Side-chain changes in a nanobody against an Aliiroseovarius HPt domain

Let us begin with a tryptophan. It sits on a helix of our target, an HPt domain-containing protein from Aliiroseovarius, and its broad ring is the only aromatic side chain in the site. Around it lie aliphatic residues, acids and amides. Our binder is a nanobody, a single antibody domain. None of these designs has been made or tested, so every structure and binding effect is a computed prediction.

Here is the target: MTEIANLTYFEDINLDRDQLRALYVRFGPVQADRNLNQSLEDLALWLARLQQAQKSGRHADLHKGVEDLKRIAQRLGMTTLARVARDVAEQCATQDSAALSATLARLSRVGERSLIAVWDLQDMSL

And here is the starting nanobody: QLQLVESGGGLVQAGGSMRLSCAASGTSTVYTMGWHRQAPGKQRELVAKRLYTVAGYDDSVKGRFTISRDNTKNTVYLQMNSLKVEDTAVYYCAAYDSSRHRWLYWGQGTQVTVSS

This is the structural model for those sequences.
Amino acid sequence: MTEIANLTYFEDINLDRDQLRALYVRFGPVQADRNLNQSLEDLALWLARLQQAQKSGRHADLHKGVEDLKRIAQRLGMTTLARVARDVAEQCATQDSAALSATLARLSRVGERSLIAVWDLQDMSL
Amino acid sequence: QLQLVESGGGLVQAGGSMRLSCAASGTSTVYTMGWHRQAPGKQRELVAKRLYTVAGYDDSVKGRFTISRDNTKNTVYLQMNSLKVEDTAVYYCAAYDSSRHRWLYWGQGTQVTVSS
Repeated sequence: MTEIANLTYFEDINLDRDQLRALYVRFGPVQADRNLNQSLEDLALWLARLQQAQKSGRHADLHKGVEDLKRIAQRLGMTTLARVARDVAEQCATQDSAALSATLARLSRVGERSLIAVWDLQDMSL
Repeated sequence: QLQLVESGGGLVQAGGSMRLSCAASGTSTVYTMGWHRQAPGKQRELVAKRLYTVAGYDDSVKGRFTISRDNTKNTVYLQMNSLKVEDTAVYYCAAYDSSRHRWLYWGQGTQVTVSS
């Protein structure tokens, strides 16, 4: 059962679960949990800033953080999010404001769902 | 140190709505905030959690419950709609310590009773 299909038509997300598990193998459970939790907090803060910027219509500040978002996504195995963040970075280079707005909305939805998916994995493992 | 105080519980008929509040005091630190509940004879379970604008919910309450935060009052809410008898429980506000990977701070609990 997918919660997404019951509310709206949202893009499915993909997680590389082996990459997440590799963090635990490399650093041990205590340090991996701390690193993962810090990354999720950073992602959550970035998403909150994105949502505020979308409401205010001020998009220029967002692209400075898109590379940081992509790096977080890559570290956490959030493959769909990393791909969408790359698309946003490319849209910033074209300066097409309508296309950028649509792509930022997609980034917000995919980011939120990716974060929740990793949260759910943490809760199940513990 | 963070202190949490719940309010808003009580008796409500099935199909009704109720809003729980959780006032946080003693810190300016950002936390993942959540609501847990414990029904009679059952183990305590996570109902909803929120960090900044991102919220997650247990499947049993999705679409019916909404966790929110008032940024100006340091207060977290749980709006509960379409209540069912099985939602009857003591509801606890909690704050998650991400460095220790556990729900570290807890309120006293507030009883919610849903009658048919």

Numbering runs sequentially along each chain and follows no antibody scheme. Our tryptophan is target W119. In the nanobody's CDR2 loop, K49, L51 and V54 rest against it, with K49 also forming a salt bridge to target D123. From CDR3, S98 and H101 reach target N37. At each step we compare a mutation with the baseline, meaning the best design so far.

Step 1. We take V54H, in CDR2. The valine nestles among target E112, L115, I116 and W119. The predicted consequence for complex formation is a large loss. The variant has no reliable pose, so we cannot read its contacts. A plausible explanation is that histidine is too bulky and too polar for this mostly hydrophobic recess.

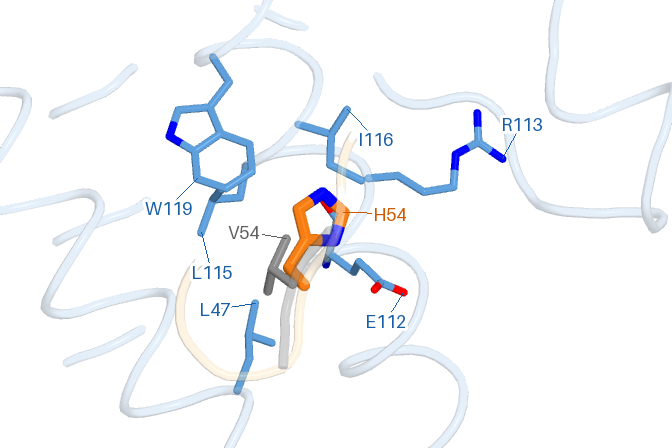
V54H laid onto the baseline's pose, with the old side chain gray, the new one orange, and target residues including E112, L115, I116 and W119 blue. These views use one predicted model apiece and draw its polar contacts as dashes; the text goes by what most predictions agree on, which may be fewer bonds.

Step 2. T32S removes a methyl group from a CDR1 threonine that only grazes target W119. The predicted outcome is a large loss of affinity. No convincing bound arrangement emerges, and so faint a contact hardly explains why. The branched threonine may help to hold the nanobody's own loops in shape.

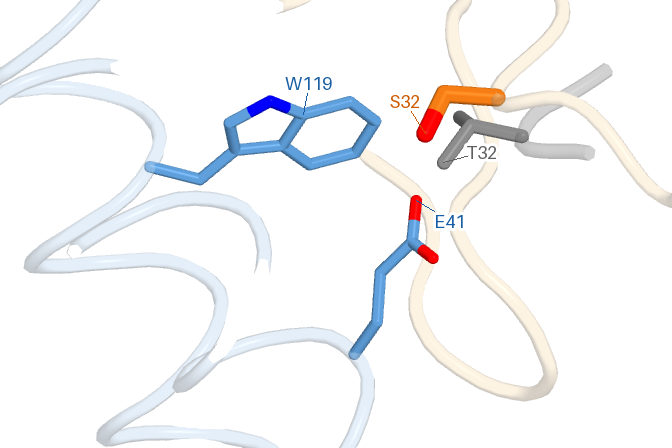
T32S, with target E41 and W119.

Step 3. Now consider L51W, where the CDR2 leucine lies against target E41, A44 and W119. What happens to predicted binding is that it falls sharply. The nanobody can no longer be placed with confidence. Presumably the leucine already fills the available space, leaving too little room for a rigid double ring.

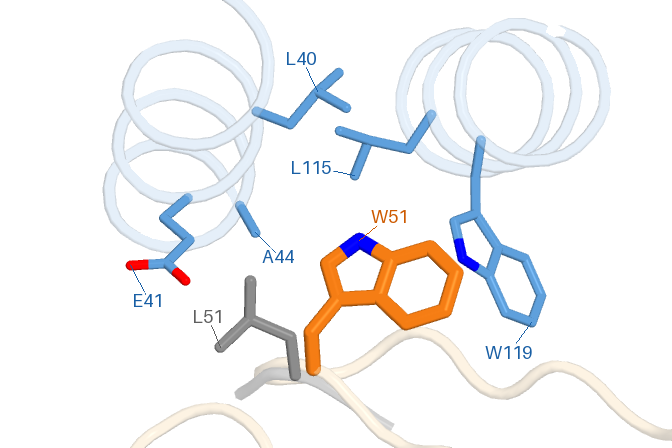
L51W among target L40, E41, A44, L115 and W119.

Step 4. S98G takes us to CDR3. The serine hydrogen-bonds to target E41, rests on target N37 and makes a backbone hydrogen bond with that asparagine. The S98G variant shows greatly reduced binding in the prediction, and its pose is uncertain. Glycine removes the hydroxyl and frees the backbone, and either change could undo this polar attachment.

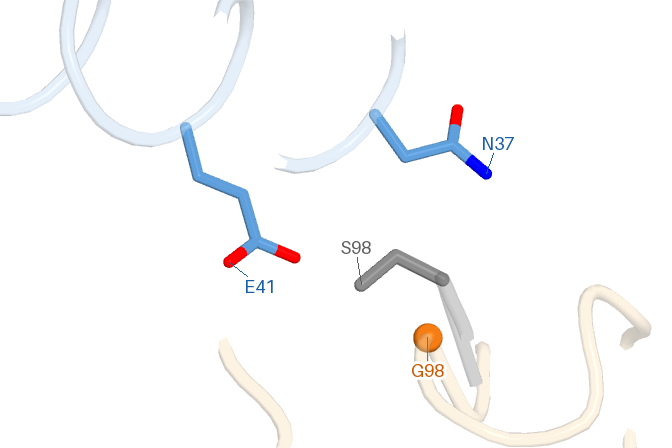
S98G laid onto the baseline's pose, beside target N37 and E41.

Step 5. With V54N, we return to the valine that sits against target E112, L115, I116 and W119. The computed effect on complex formation is a heavy loss, again without a trustworthy pose. Asparagine is much nearer to valine in size than histidine is, so bulk alone is unlikely to explain both results. What the replacements share is polarity, which is costly to bury against hydrocarbon.

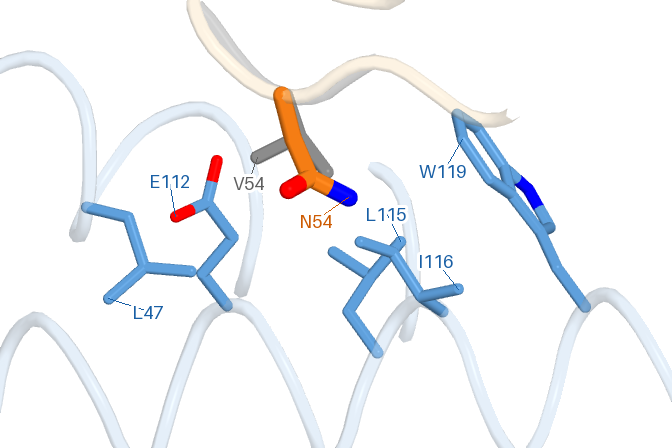
V54N superimposed on the baseline's pose, near target L47, E112, L115, I116 and W119.

Step 6. Y96Q replaces a CDR3 tyrosine that just brushes target N37. Here the prediction is a gain of affinity, and Y96Q enters the baseline. The glutamine makes no lasting contact with the target, but nanobody R100 acquires a backbone hydrogen bond to N37. The benefit therefore looks indirect, perhaps arising from the way CDR3 settles.

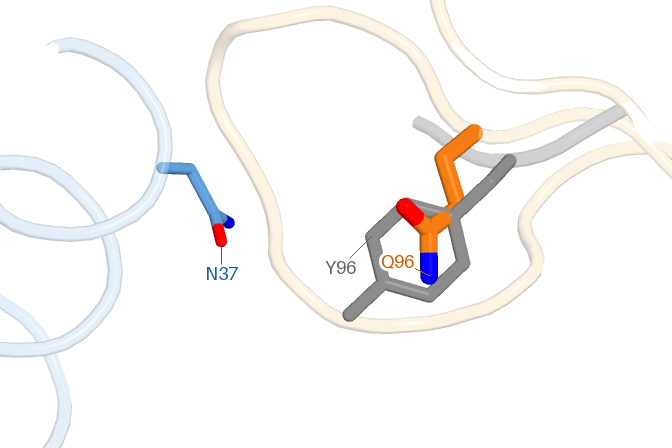
Y96Q, with target N37.

Step 7. Next comes Y52G, in CDR2. In the current baseline, the tyrosine lies across target A44 and L45. Modelled binding goes down a long way. Glycine finds no stable contact, and the nanobody shifts. Its T32, K49 and L51 pick up target W119, D120 and L40 respectively, while V54 leaves W119 and R100 loses its bond to N37. The ring seems to help position the whole binder, and the new contacts apparently cannot compensate.

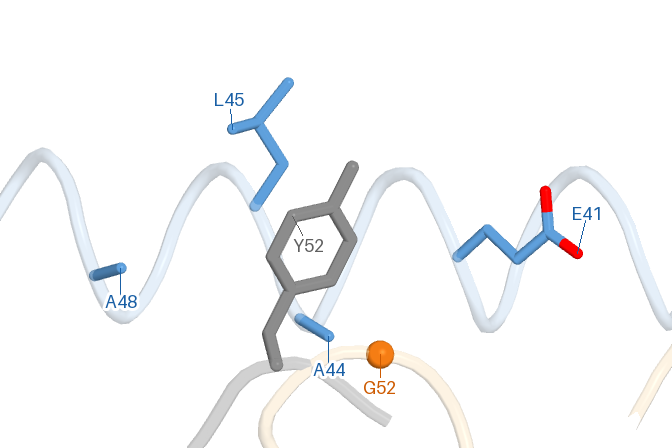
Y52G, with target E41, A44, L45 and A48.

Step 8. G56A adds a methyl group in CDR2, where the glycine makes only glancing contact with target W119. The variant shows improved predicted binding, so the baseline becomes G56A/Y96Q. The alanine now presses against both I116 and W119 of the target. It probably fills a small hydrophobic gap, and it may also steady the backbone.

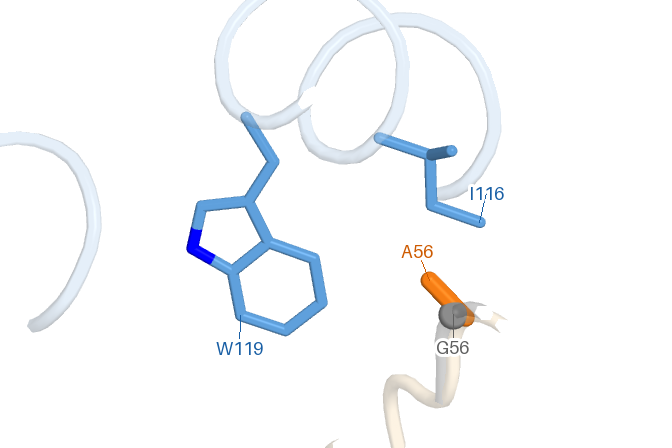
G56A beside target I116 and W119.

Step 9. Y52K puts a flexible, positively charged chain in place of the tyrosine, which now covers target A44, L45 and A48. For complex formation, the expected consequence is a large loss. The pose moves, with the lysine lying against target E41 and making a backbone hydrogen bond to it. Other contacts appear too, but nanobody L51 leaves target A44, and T53 gives up target A48 and Q51. Lysine appears to be a poor match for the nonpolar patch beneath the ring.

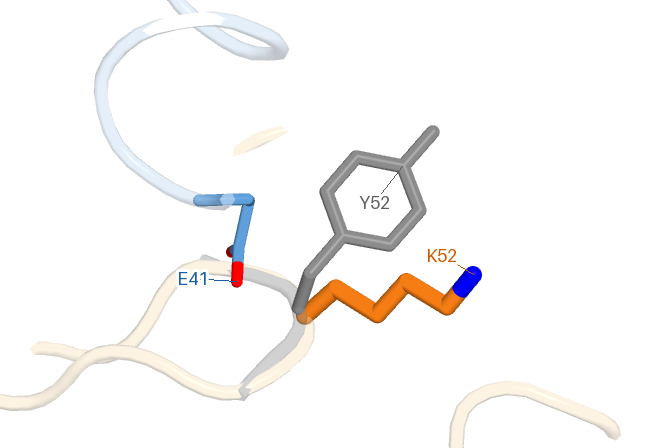
Y52K near target E41, with the baseline nanobody laid onto the variant's pose.

Step 10. Y52L offers the same patch, target A44, L45 and A48, an aliphatic side chain in place of the ring. The predicted result is a loss of affinity, though a smaller one than with glycine or lysine. Leucine keeps A44 and L45 but misses A48. Nanobody V54 also loses target W119, although T32 gains it and H101 meets target D33. Hydrophobic bulk seems to do part of the tyrosine's job, without its full reach.

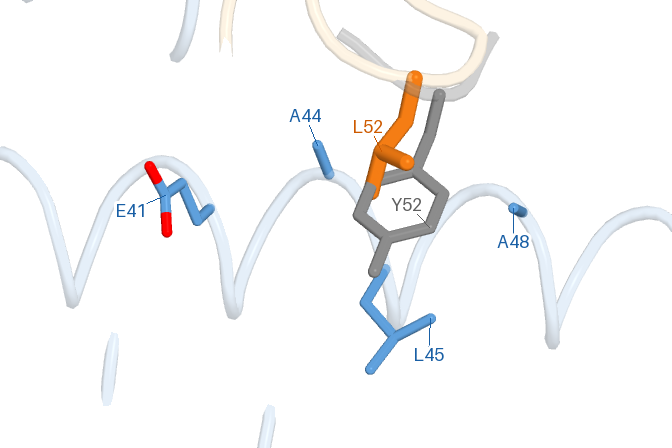
Y52L alongside target E41, A44, L45 and A48.

Step 11. Next door is T53A. This threonine touches target A48 and hydrogen-bonds to target Q51. What we see in the computed binding is a steep drop. Alanine still touches A48, but the hydrogen bond is gone. Nanobody Y52 loses A48 and V54 loses W119, despite fresh contacts from Y31, T32 and L51. The hydroxyl may be what keeps this loop aligned, although alanine removes a methyl group as well.

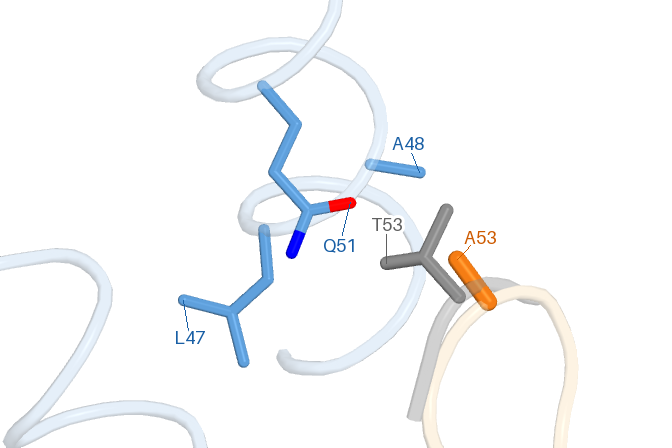
T53A, with target L47, A48 and Q51.

Step 12. V30A trims a CDR1 valine that scarcely reaches target E41. This variant shows essentially unchanged binding in the model, and we keep the existing baseline. The alanine has no persistent target contact, and a new hydrogen bond from nanobody H101 to target Q122 brings no evident advantage. Position 30 seems peripheral enough to tolerate the smaller residue.

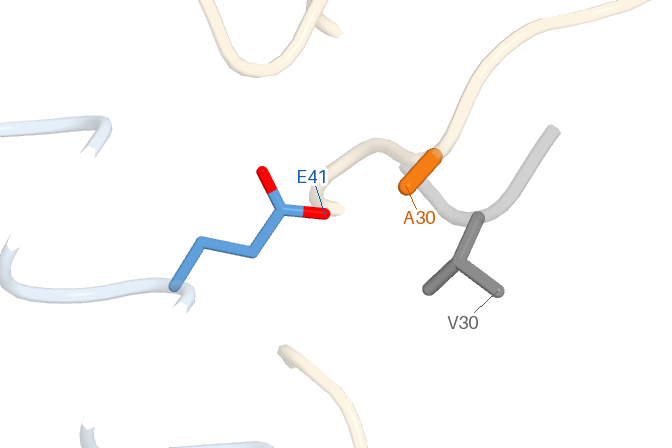
V30A, with target E41.

Step 13. T53V keeps the threonine's branched shape against target A48 but exchanges its hydroxyl, the partner of target Q51, for a methyl. The modelled consequence for the complex is a large loss. Valine touches both A48 and Q51 without the hydrogen bond, and nanobody Y52 again slips off A48. Taken together with alanine, this points to the hydroxyl, since preserving the shape is not enough.

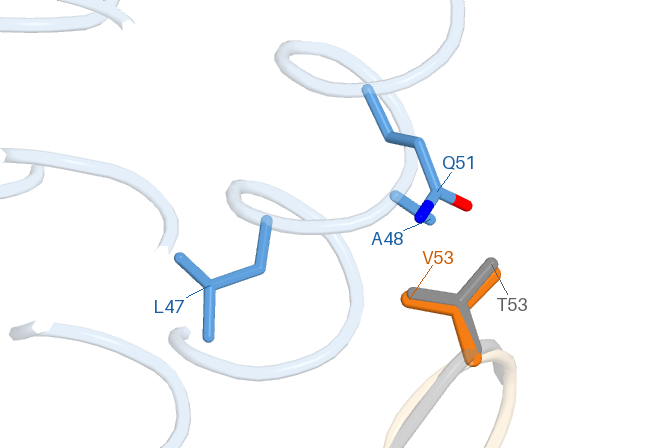
T53V beside target L47, A48 and Q51.

Step 14. A55I enlarges a CDR2 alanine that lightly skims target E112, I116 and W119. The computed outcome is a loss of affinity. Isoleucine still only skims E112 and I116, and nanobody Y52 loses its contact with target A48. The extra bulk buys no firm packing and may instead distort the loop.

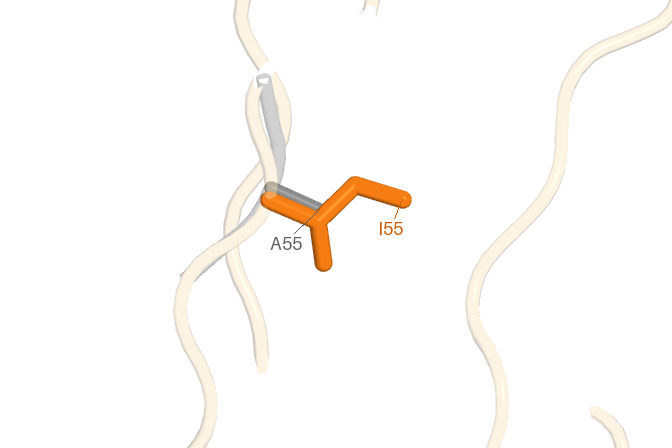
A55I on the nanobody, with no target residue near enough to be drawn.

Step 15. Y52A leaves just a methyl group where the tyrosine spans target A44, L45 and A48. Binding is expected to go down, and by a lot. Alanine holds no steady contact, and nanobody T53 loses its hydrogen bond to target Q51, while K49 gains a salt bridge to target D120. Because alanine fares much as glycine does, the missing side chain is a likelier cause than backbone flexibility alone.

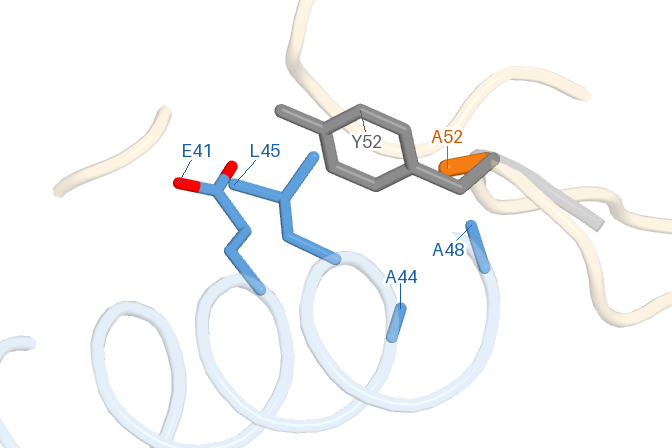
Y52A, with target E41, A44, L45 and A48.

Step 16. Y52H substitutes a smaller, more polar ring for the one on target A44, L45 and A48. The variant shows reduced predicted binding, though less severely than with alanine. Histidine retains A44 and L45, and both touches and hydrogen-bonds to target E41. As with leucine, however, A48 goes uncovered by this side chain, and target W119 loses nanobody V54 while gaining T32. Across this position, the outcomes seem to follow how much of the nonpolar patch the side chain covers.

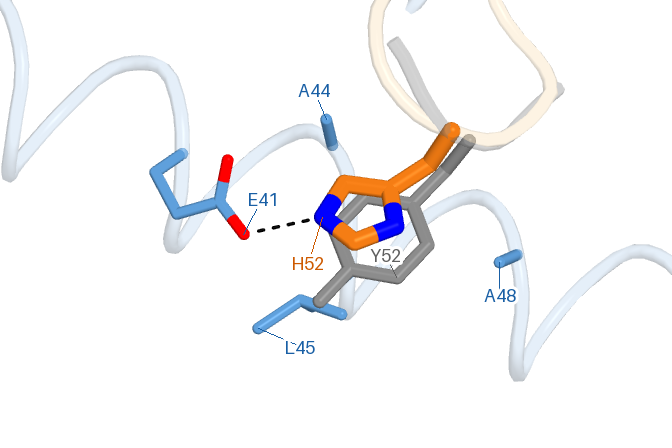
Y52H near target E41, A44, L45 and A48.

Step 17. Q96F places an aromatic ring in CDR3, where the glutamine has no regular contact with the target. The predicted consequence for complex formation is a gain, and we carry the mutation forward. Phenylalanine itself only brushes target N37, but nanobody H101 now rests on target D33 and hydrogen-bonds to N37. Again the effect looks indirect. Glutamine and phenylalanine may each let the loop settle differently, though the contacts do not tell us why.

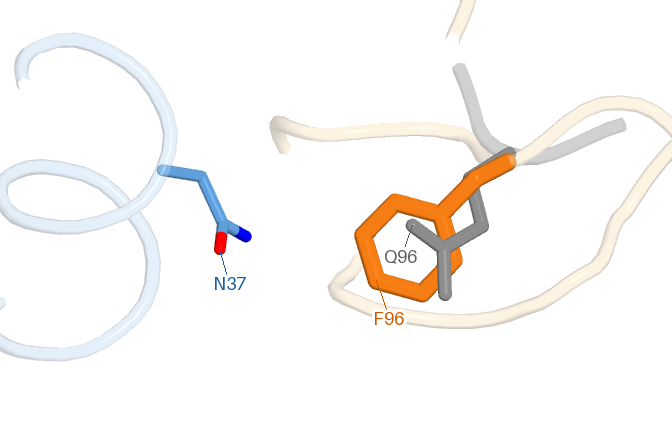
Q96F, with target N37.

That brings us to the best design of the series, which differs from the start by G56A/Y96F. It is predicted to bind far better than the starting nanobody, and its interface is modelled with confidence.

Here is its sequence: QLQLVESGGGLVQAGGSMRLSCAASGTSTVYTMGWHRQAPGKQRELVAKRLYTVAAYDDSVKGRFTISRDNTKNTVYLQMNSLKVEDTAVYYCAAFDSSRHRWLYWGQGTQVTVSS

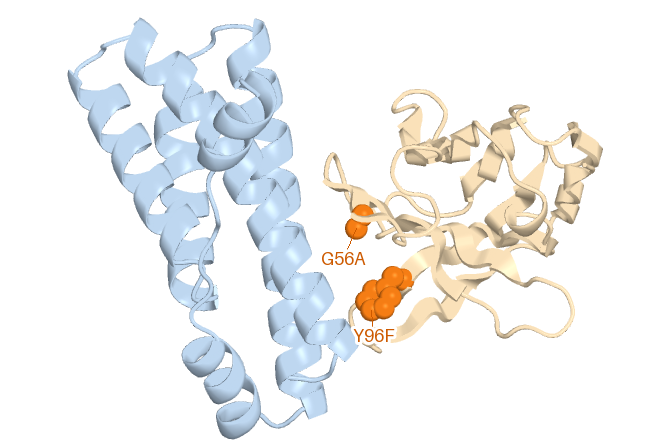
The whole final complex, with the target pale blue, the nanobody pale orange, and the side chains that differ from the start as orange spheres.

So what does this target want from a binder? The predictions favor a closely fitted CDR2 around target W119, with leucine at nanobody position 51, a compact nonpolar valine at 54, and alanine at 56 to meet target I116 and W119. Nanobody K49 adds packing and a salt bridge to target D123, although no step tests its contribution. At 52, tyrosine is preferred to every replacement tried, apparently because it spans target A44, L45 and A48.

The predictions also favor well-placed hydroxyl groups, with nanobody T53 bonded to target Q51 and S98 to target E41, while S98 and H101 together hold target N37. Behind these contacts, they favor threonine over serine at nanobody position 32 and phenylalanine at 96, even though neither has much direct contact with the target.

And they argue against polar residues at nanobody position 54, extra bulk at 51 or 55, a tiny or charged residue at 52, and removal of the hydroxyl at 53 or 98. Several variants gain new contacts and still lose predicted affinity, so judge each mutation by what it displaces as well as by what it adds.